# Designing an antibody against a DUF3768 domain-containing protein

The surface this antibody Fv covers on its target, a DUF3768 domain-containing protein, consists of loops, strands and a few helical residues. It mixes aromatic side chains with charged ones and includes the chain's terminal tyrosine.

Target: METQGRADPQARIRQLNDQFRKLGIGNGSTMITPGIMEKGHVFMMAALLAVRTFNDFTNGNDPYGEHDFGAFTMGGERLFFKLDYYDHSLQAHSPNAADAAVTHRVLTIMLASEY

Starting antibody: VH: EVQLQESGPSLVKPSQTLSLTCSVTGDSVTSIIWSWIRKFPGNKLEYMGYIIDDGSTFYHPSLKSRISITRDTSKNQYYLQLNSVTTEDTATYYCARFRMEYWGQGTSVTVSS VL: DIVLTQSPATLSVTPGDSVSLSCRASQSIIFHLHWYQQKSHESPRLLIKYANELLSGIPSRFSGSGSGTDFTLSINSVETEDFGMYFCQQDKIKPYTFGGGTKLEIK

In silico complex, binder last:
């Protein structure tokens, strides 16, 4: 009884992060850095796809289990992505990242050198 | 459990090079951001710089002429080299992983003749 | 460089008191402000990331708030294990910087 229907907040955050990153579901924005854009449209579209299909989360790059950061190599470049959790004003951190109703997710895709 | 441990000399003479090692033990090291931080007498903390898994580095501008951060992923180790030290480099030196969620125990380094 | 100014420098309290520690940034860092605790003879421990997100395993008596330039760490009902140094740290603008710290000590 006390274990039913209770998702831990970290698992819920991971679920919401994955839904936005993989499926575009939920309130959020995707940001592409100048370094990615300067590589050209084909590279940028490949990077977007690679981020959507990424699943190589490890204790090293995902210590909180939120799926909020990833690193991969594509086209000879090292890329990172990260998710940040804003409130709706975009001026503060979300009051509760496990609550989609109060959170705006920003997915940023960048070259590792831009971190 | 991931653990970080600093090692190296506790006493270095002025004008010499300080060399420190951060050894990582526990789970497999897959962290992509490895940092060095120091704490001066009087509790002032300074973020010295970091290295990421592709070898790219960032150094504090005041240190960039003297600092080098390198790594050996086959040994799960990271290194700090600080050239031309003065007594002002006397501090406790820490290594830290990623968003500084794991820190080593710190190693005290005195720069003195 | 972003200067983080912590106040007070020292806070003397009795266990059971509730306290607030201030960190002010010289320019906006939005929410990229993190809080660390360092007890005597220990390394720093991350308590709160991104102004208000409590790390797993940190007691719920700790909380964080603020955005822009003004940030607060709150401890409801201080316990004896909470005494030590508290540092804020920003990673919005390089070089990353720390505040000067607040010492929480027993009255």
């Amino acid at each position: 009884m006390e274990t039913q229907g209770r998702a831990d907040p970290q698992a819920r955050i991971r679920q919401l992060n994955d839904q936005f990153r993989k499926l575009g579901i939920g309130n959020g924005s995707t940001m592409i850095t100048p370094g990615i854009m300067e590589k050209g449209h084909v590279f940028m579209m490949a990077a977007l796809l690679a981020v959507r299909t990424f699943n190589d989360f490890t204790n090293g790059n995902d210590p909180y289990g939120e799926h909020d950061f990833g690193a991969f190599t594509m086209g000879g470049e090292r890329l990172f992505f990260k998710l940040d959790y804003y409130d709706h004003s975009l001026q503060a951190h979300s009051p509760n990242a496990a609550d989609a109703a109060v959170t705006h997710r920003v997915l940023t895709i960048m070259l590792a050198s831009e971190y | 459990e991931v653990q970080l441990q600093e090692s190296g000399p506790s006493l270095v003479k002025p004008s010499q090079t300080l060399s420190l090692t951060c050894s990582v033990t526990g789970d497999s090291v897959t962290s992509i951001i490895w940092s060095w931080i120091r704490k001066f007498p009087g509790n002032k903390l300074e973020y010295m710089g970091y290295i990421i898994d592709d070898g790219s580095t960032f150094y504090h501008p005041s240190l960039k002429s003297r600092i080098s951060i390198t790594r050996d992923t086959s040994k799960n180790q990271y290194y700090l080299q600080l050239n031309s030290v003065t007594t002002e480099d006397t501090a406790t030196y820490y290594c830290a992983r990623f968003r500084m969620e794991y820190w080593g125990q710190g190693t005290s380094v005195t720069v003195s003749s | 460089d972003i200067v983080l100014t912590q106040s007070p420098a020292t806070l003397s309290v009795t266990p059971g008191d509730s306290v607030s520690l201030s960190c002010r940034a010289s320019q906006s860092i939005i929410f990229h402000l993190h809080w660390y605790q360092q007890k005597s003879h220990e390394s720093p421990r991350l308590l709160i990331k991104y102004a208000n997100e409590l790390l797993s395993g940190i007691p719920s008596r700790f909380s964080g708030s603020g955005s822009g330039t003004d940030f607060t760490l709150s401890i409801n009902s201080v316990e004896t294990e909470d005494f030590g140094m508290y540092f804020c740290q920003q990673d919005k603008i390089k070089p990353y910087t720390f505040g000067g710290g607040t010492k929480l000590e027993i009255k």

All structures and outcomes here are computed, so they are plausible predictions that no measurement has confirmed. Numbering is sequential along each chain. H: and L: mark the antibody's heavy and light chains, and target residues have no prefix. Each variant is built on and compared with the reference, the best design so far, and its substitutions carry forward only where stated.

## H:F98P

Q: What does proline do in CDR-H3?

A: H:F98P is predicted to be tolerated. Phenylalanine rests against Pro63 and Phe69, whereas proline only grazes Gly60. New packing of H:Ile33 with Phe80 and H:Tyr102 with Pro63 may compensate.

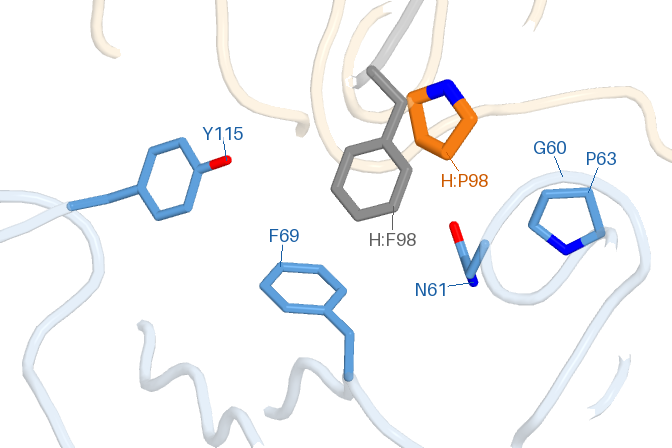
H:F98P, old side chain gray and new orange, with target Gly60, Pro63 and Phe69 in blue. Only one of the repeated predictions is pictured each time, with dashes for its possible hydrogen bonds; the text counts only contacts that most of the models share.

## L:F31I

Q: How does isoleucine compare with phenylalanine in CDR-L1?

A: With L:F31I, predicted affinity falls. Both residues meet Tyr86, Ala92 and His93. Packing is gained and lost elsewhere, including a loss between L:Tyr50 and His93, but no clear cause emerges.

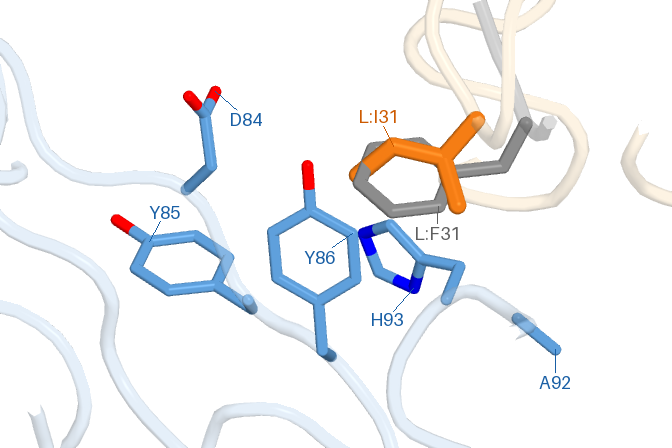
L:F31I with Tyr86, Ala92 and His93.

## H:S31E

Q: What follows when a CDR-H1 serine becomes glutamate?

A: H:S31E leaves predicted affinity about the same. Packing against Gly60 gives way to a hydrogen bond with Thr58, apparently an even trade.

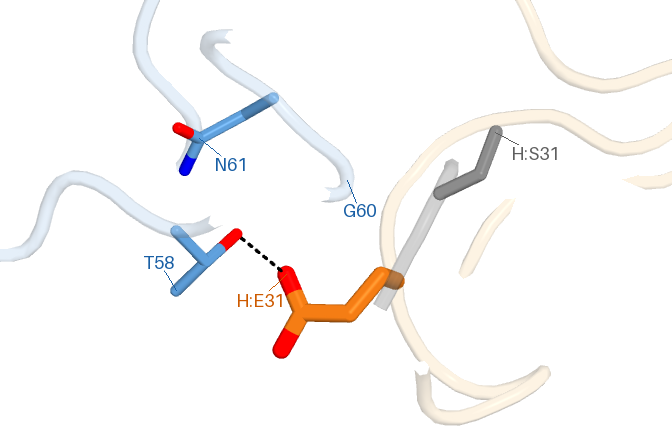
H:S31E with Thr58 and Gly60.

## H:I33L + H:E101D + L:F31H + L:E53T

Q: How do these substitutions across both chains fare?

A: The combination is predicted to be tolerated. H:Leu33 keeps the contact with Tyr115. H:Asp101 and L:Thr53 exchange packing for hydrogen bonds, to Tyr64 and His93 respectively. L:His31 retains phenylalanine's partners and bonds to the His93 backbone. The added polar contacts bring no net gain.

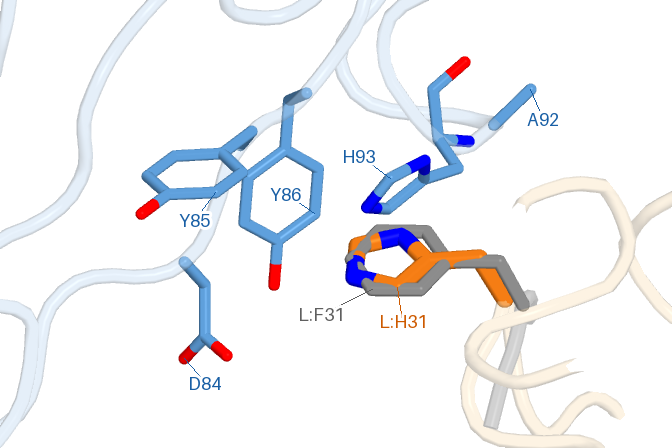
L:F31H with Tyr86, Ala92 and His93.

## H:I33E

Q: What if a CDR-H1 isoleucine becomes acidic?

A: With H:I33E, predicted affinity rises, and this variant becomes the reference. Glutamate keeps isoleucine's packing against Tyr115 and adds a hydrogen bond, probably suiting a partner that is both aromatic and polar. Elsewhere, H:Tyr50 settles against Tyr115, H:Ser28 meets Asn59, and H:Ser31 bonds to the Gly60 backbone.

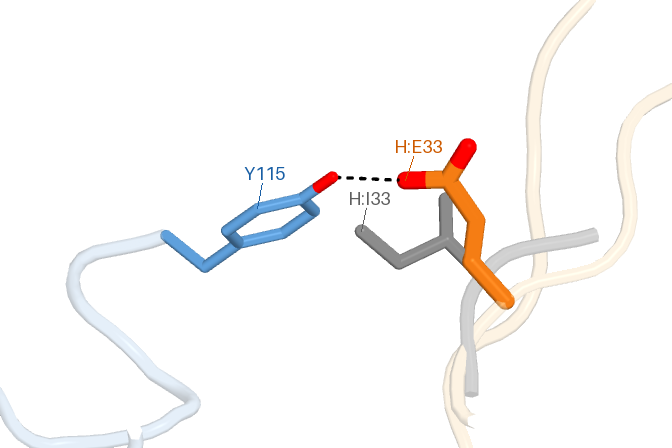
H:I33E with Tyr115.

## H:D53Y

Q: What happens when tyrosine replaces a CDR-H2 aspartate?

A: H:D53Y is predicted to be severely damaging. A salt bridge to Arg78 gives way to packing against Arg78, Phe80 and Ala112. H:Ser28 and H:Ser31 also lose their hold on Asn59 and Gly60, so the cost may extend beyond the bridge.

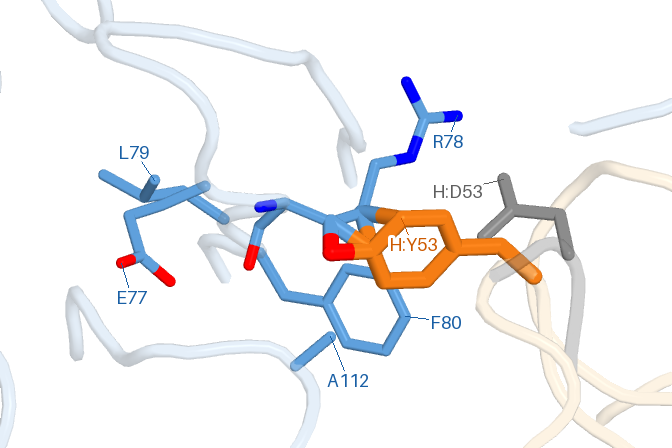
H:D53Y with Arg78, Phe80 and Ala112.

## H:D54E + H:R99N + L:I30L + L:L55F

Q: What comes of changing these four loops together?

A: Predicted affinity decreases sharply. H:Arg99 pairs with Asp68 and lies against Pro63 and Tyr64, and asparagine loses all of this. H:Glu54 keeps Arg78 and adds Ala112, L:Phe55 still meets Tyr64, and L:Leu30 stays peripheral. Losing the arginine is a plausible cause, though it is not tested alone.

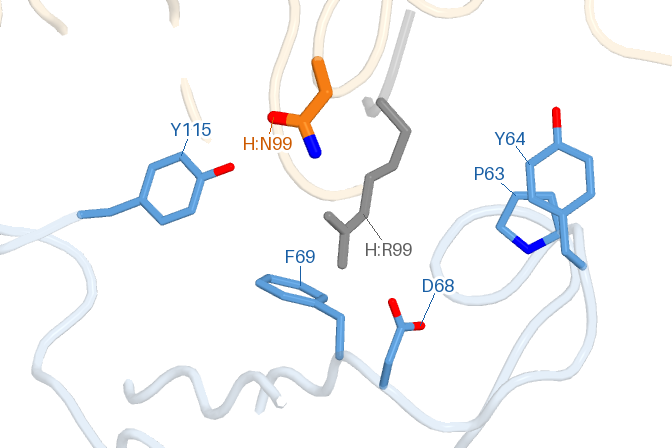
H:R99N with Pro63, Tyr64 and Asp68.

## H:Y50K + H:D54S + H:R97N + H:F98Y

Q: How does this reworking of CDR-H2 and CDR-H3 turn out?

A: Predicted affinity falls steeply. H:Lys50 loses tyrosine's packing and backbone hydrogen bond at Tyr115, and H:Ser54 scarcely reaches Arg78. H:Asn97 gives up arginine's bonds to Asn59, while H:Tyr98 keeps Phe69 but loses Asn61, Pro63 and Tyr115. With contacts thinning at every site, no single substitution can be blamed.

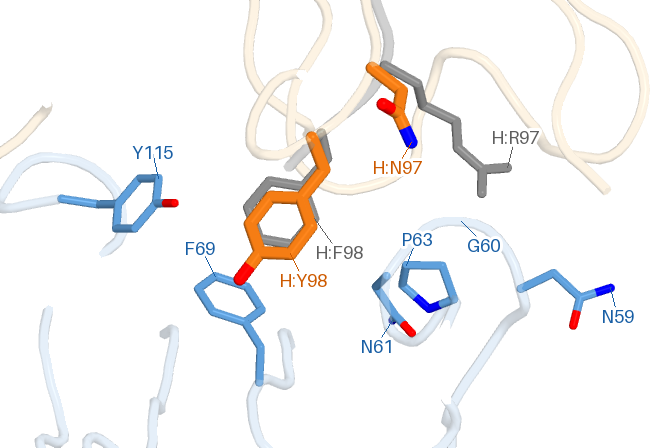
H:F98Y + H:R97N with Asn59, Pro63 and Phe69.

## H:S31H + H:F98E + L:I30S + L:Y50Q

Q: What is the effect of these polar replacements?

A: Together they are predicted to be strongly damaging. H:His31 loses serine's contacts with Gly60, and H:Glu98 retains only Phe69. L:Gln50 still touches His93 but lacks the earlier backbone hydrogen bond, and L:Ser30 remains marginal. A charge beside nonpolar Phe69 may be costly, although its share is unknown.

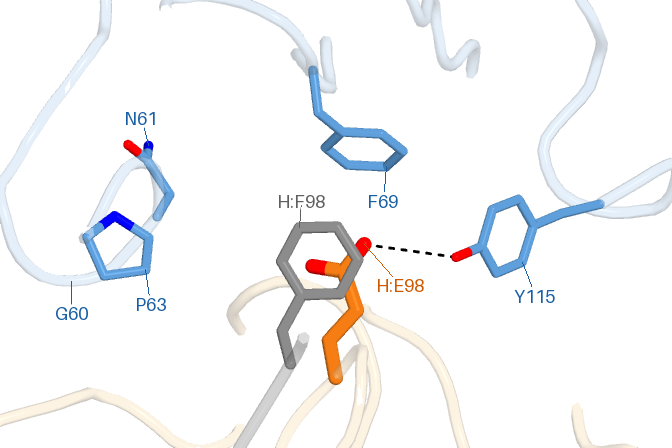
H:F98E with Asn61, Pro63 and Phe69.

## H:V29D + H:I52L + H:R99K + H:E101L

Q: What do these substitutions across the heavy-chain loops do?

A: Predicted affinity increases, and all four join H:I33E in the reference. H:Leu101 packs against Pro63 and Tyr64, which glutamate only brushes, and H:Lys99 preserves arginine's packing and its salt bridge to Asp68. H:Leu52 keeps Phe80 and Tyr115 but loses Ala112, while H:Asp29, like valine, makes no lasting contact. Nonpolar cover for the Pro63 and Tyr64 rings may help, but the gain belongs to the set.

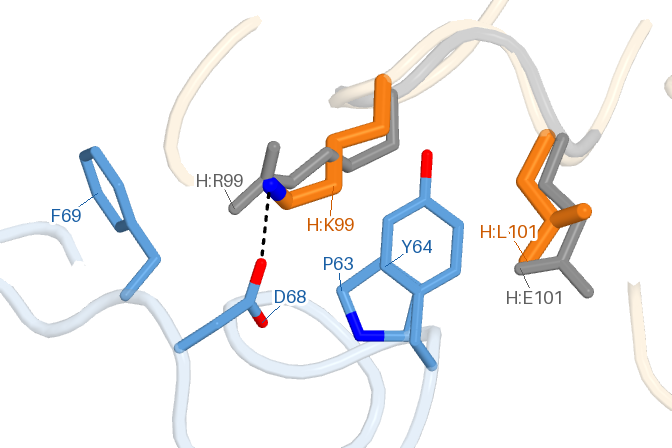
H:R99K + H:E101L with Pro63, Tyr64 and Asp68.

## L:L55D

Q: What if a CDR-L2 leucine becomes aspartate?

A: L:L55D is predicted to be tolerated. Aspartate keeps the packing with Tyr64 and adds a hydrogen bond. Among other shifts, H:Phe98 and H:Lys99 lose Pro63, perhaps offsetting that bond.

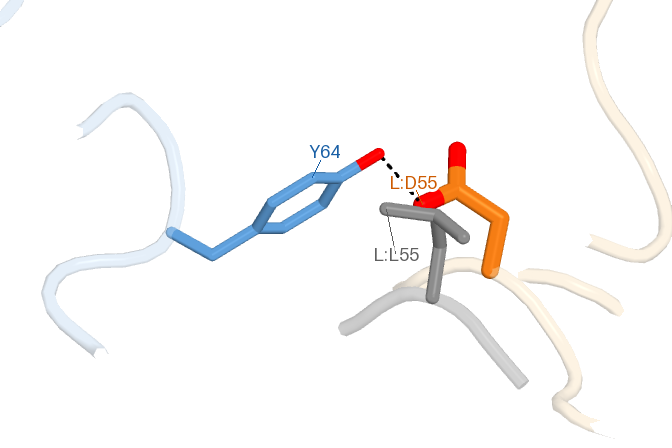
L:L55D with Tyr64.

## H:S28D + H:S31A + L:N52S + L:Y96R

Q: How do two new charges and two smaller side chains fare?

A: Predicted affinity holds roughly steady. H:Ala31 still touches Gly60 but loses its hydrogen bond, while the H:Ile32 backbone gains one there. L:Ser52 gives up asparagine's bonds to His93 and Ser94, suggesting these are dispensable in this combination. H:Asp28 and L:Arg96, like their predecessors, make little or no contact.

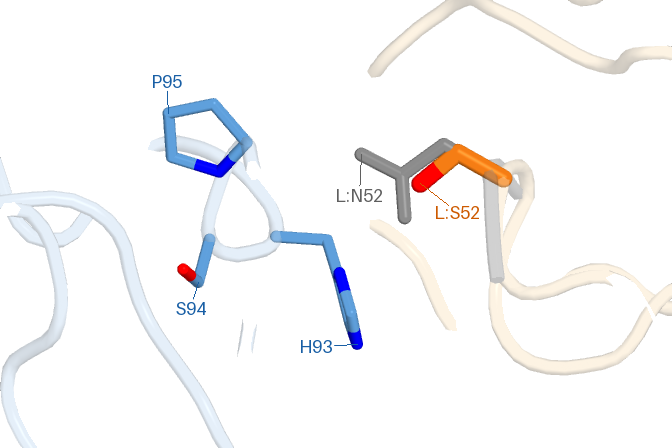
L:N52S with His93 and Ser94.

## L:I30E

Q: What does an acid do at the interface's edge?

A: L:I30E has little effect on predicted affinity. A glancing contact with Gln91 becomes one with Tyr86. The salt bridge from H:Lys99 to Asp68 also disappears, without evident cost.

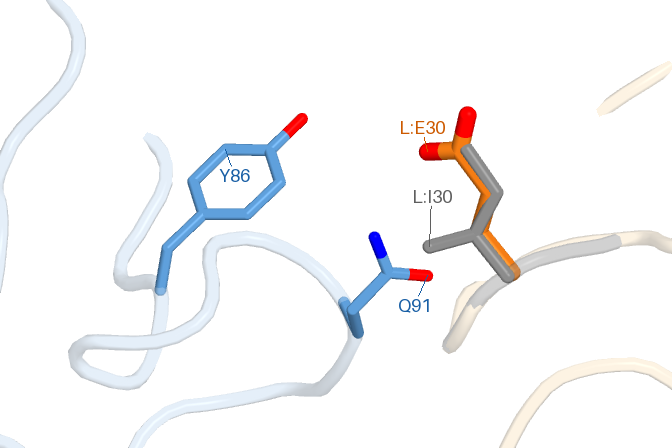
L:I30E with Tyr86 and Gln91.

## H:D53Y

Q: How does this substitution behave in the current reference?

A: Here H:D53Y is predicted to be tolerated. The Arg78 salt bridge is lost again, and tyrosine lies against Phe80. This time H:Ser31 keeps Gly60, while H:Asp27 and H:Asp29 gain contacts with Asn59 and Thr58. That may cushion the loss, although H:Glu33 and H:Arg97 give up some contact.

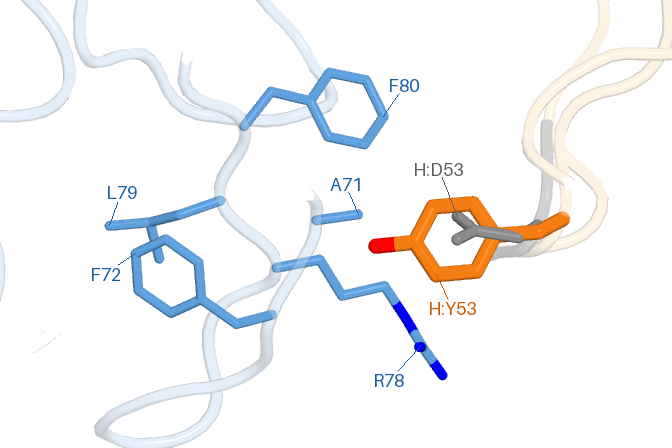
H:D53Y with Ala71, Arg78 and Phe80.

## L:Y96F

Q: What follows from removing a CDR-L3 hydroxyl?

A: With L:Y96F, predicted affinity is essentially unchanged. Tyrosine only skims Tyr115 and phenylalanine makes no stable contact, so there seems little to lose.

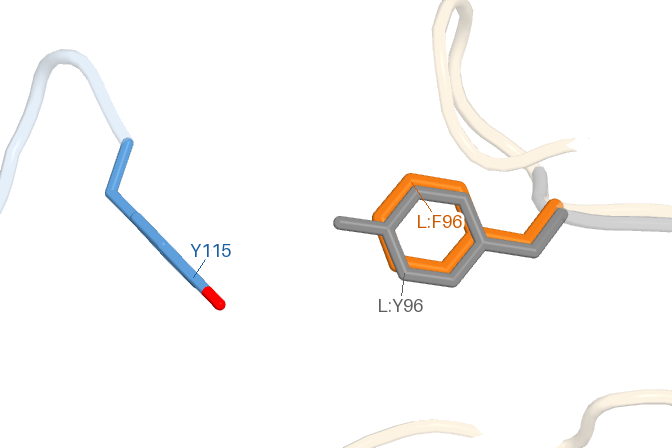
L:Y96F with Tyr115.

## L:I30Q

Q: What does a neutral amide do in CDR-L1?

A: L:I30Q is predicted to be tolerated. Like glutamate, glutamine brushes Tyr86 instead of Gln91, consistent with a permissive edge position.

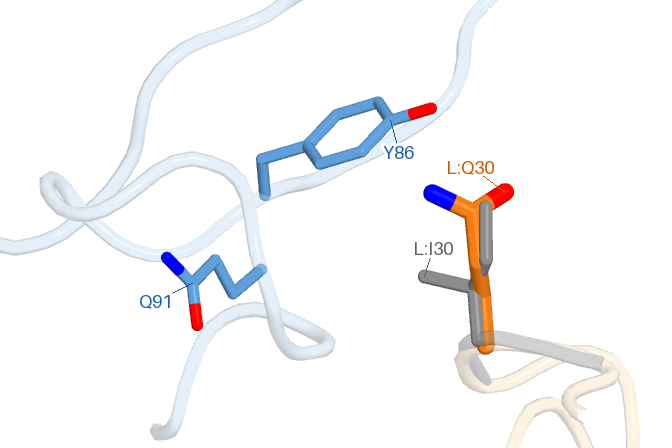
L:I30Q with Tyr86 and Gln91.

## H:F98V

Q: How does valine compare with phenylalanine in CDR-H3?

A: With H:F98V, predicted affinity decreases. Valine keeps Pro63 but loses Asn61 and Phe69, and other heavy-chain bonds to the Asn59 and Gly60 backbones vanish. Since proline is tolerated in the starting design, the cost probably depends on the surroundings as well as on size.

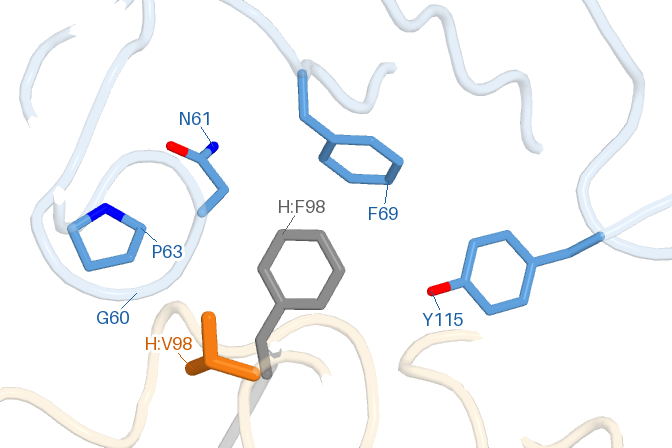
H:F98V with Asn61, Pro63 and Phe69.

## H:V29D + H:I33E + H:I52L + H:R99K + H:E101L

The best design overall carries these five substitutions. Its predicted affinity is far above that of the start, and its interface is modelled with confidence.

Final antibody: VH: EVQLQESGPSLVKPSQTLSLTCSVTGDSDTSIEWSWIRKFPGNKLEYMGYILDDGSTFYHPSLKSRISITRDTSKNQYYLQLNSVTTEDTATYYCARFKMLYWGQGTSVTVSS VL: DIVLTQSPATLSVTPGDSVSLSCRASQSIIFHLHWYQQKSHESPRLLIKYANELLSGIPSRFSGSGSGTDFTLSINSVETEDFGMYFCQQDKIKPYTFGGGTKLEIK

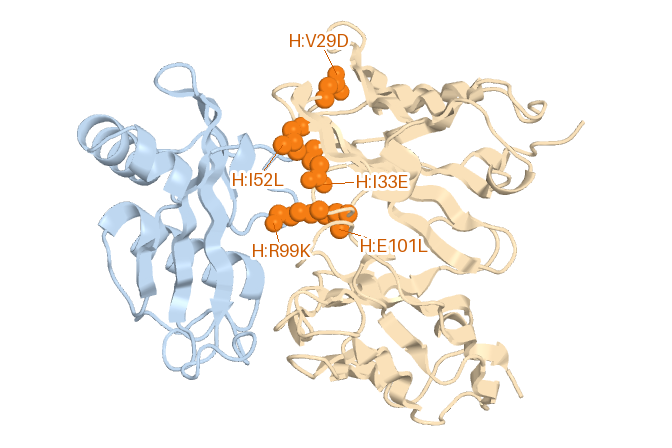
The final complex, with the target pale blue, the antibody pale orange and side chains that differ from the start as orange spheres.

## What this target wants from a binder

The predictions favor glutamate at H:33, where it both packs against and hydrogen-bonds to Tyr115; this is the only gain traced to a single substitution. H:Tyr50 and H:Leu52 add packing around the same residue.

Around Pro63, Tyr64 and Phe69, they favor the nonpolar H:Phe98 and H:Leu101, with a long basic side chain at H:99 reaching toward Asp68. The evidence for H:99 and H:101 comes only from combinations. H:Ser31 and H:Arg97 hold Gly60 and Asn59, and H:Asp53 pairs with Arg78. At L:31, a ring appears to suit Tyr86 and His93 better than isoleucine does, whereas L:30 and L:96 accept varied side chains.

The predictions argue against valine at H:98, and against combinations that strip contacts from H:50 or H:97 to H:99. Tyrosine at H:53 is a risk, because its modelled effect ranges from neutral to severely damaging depending on the rest of the antibody.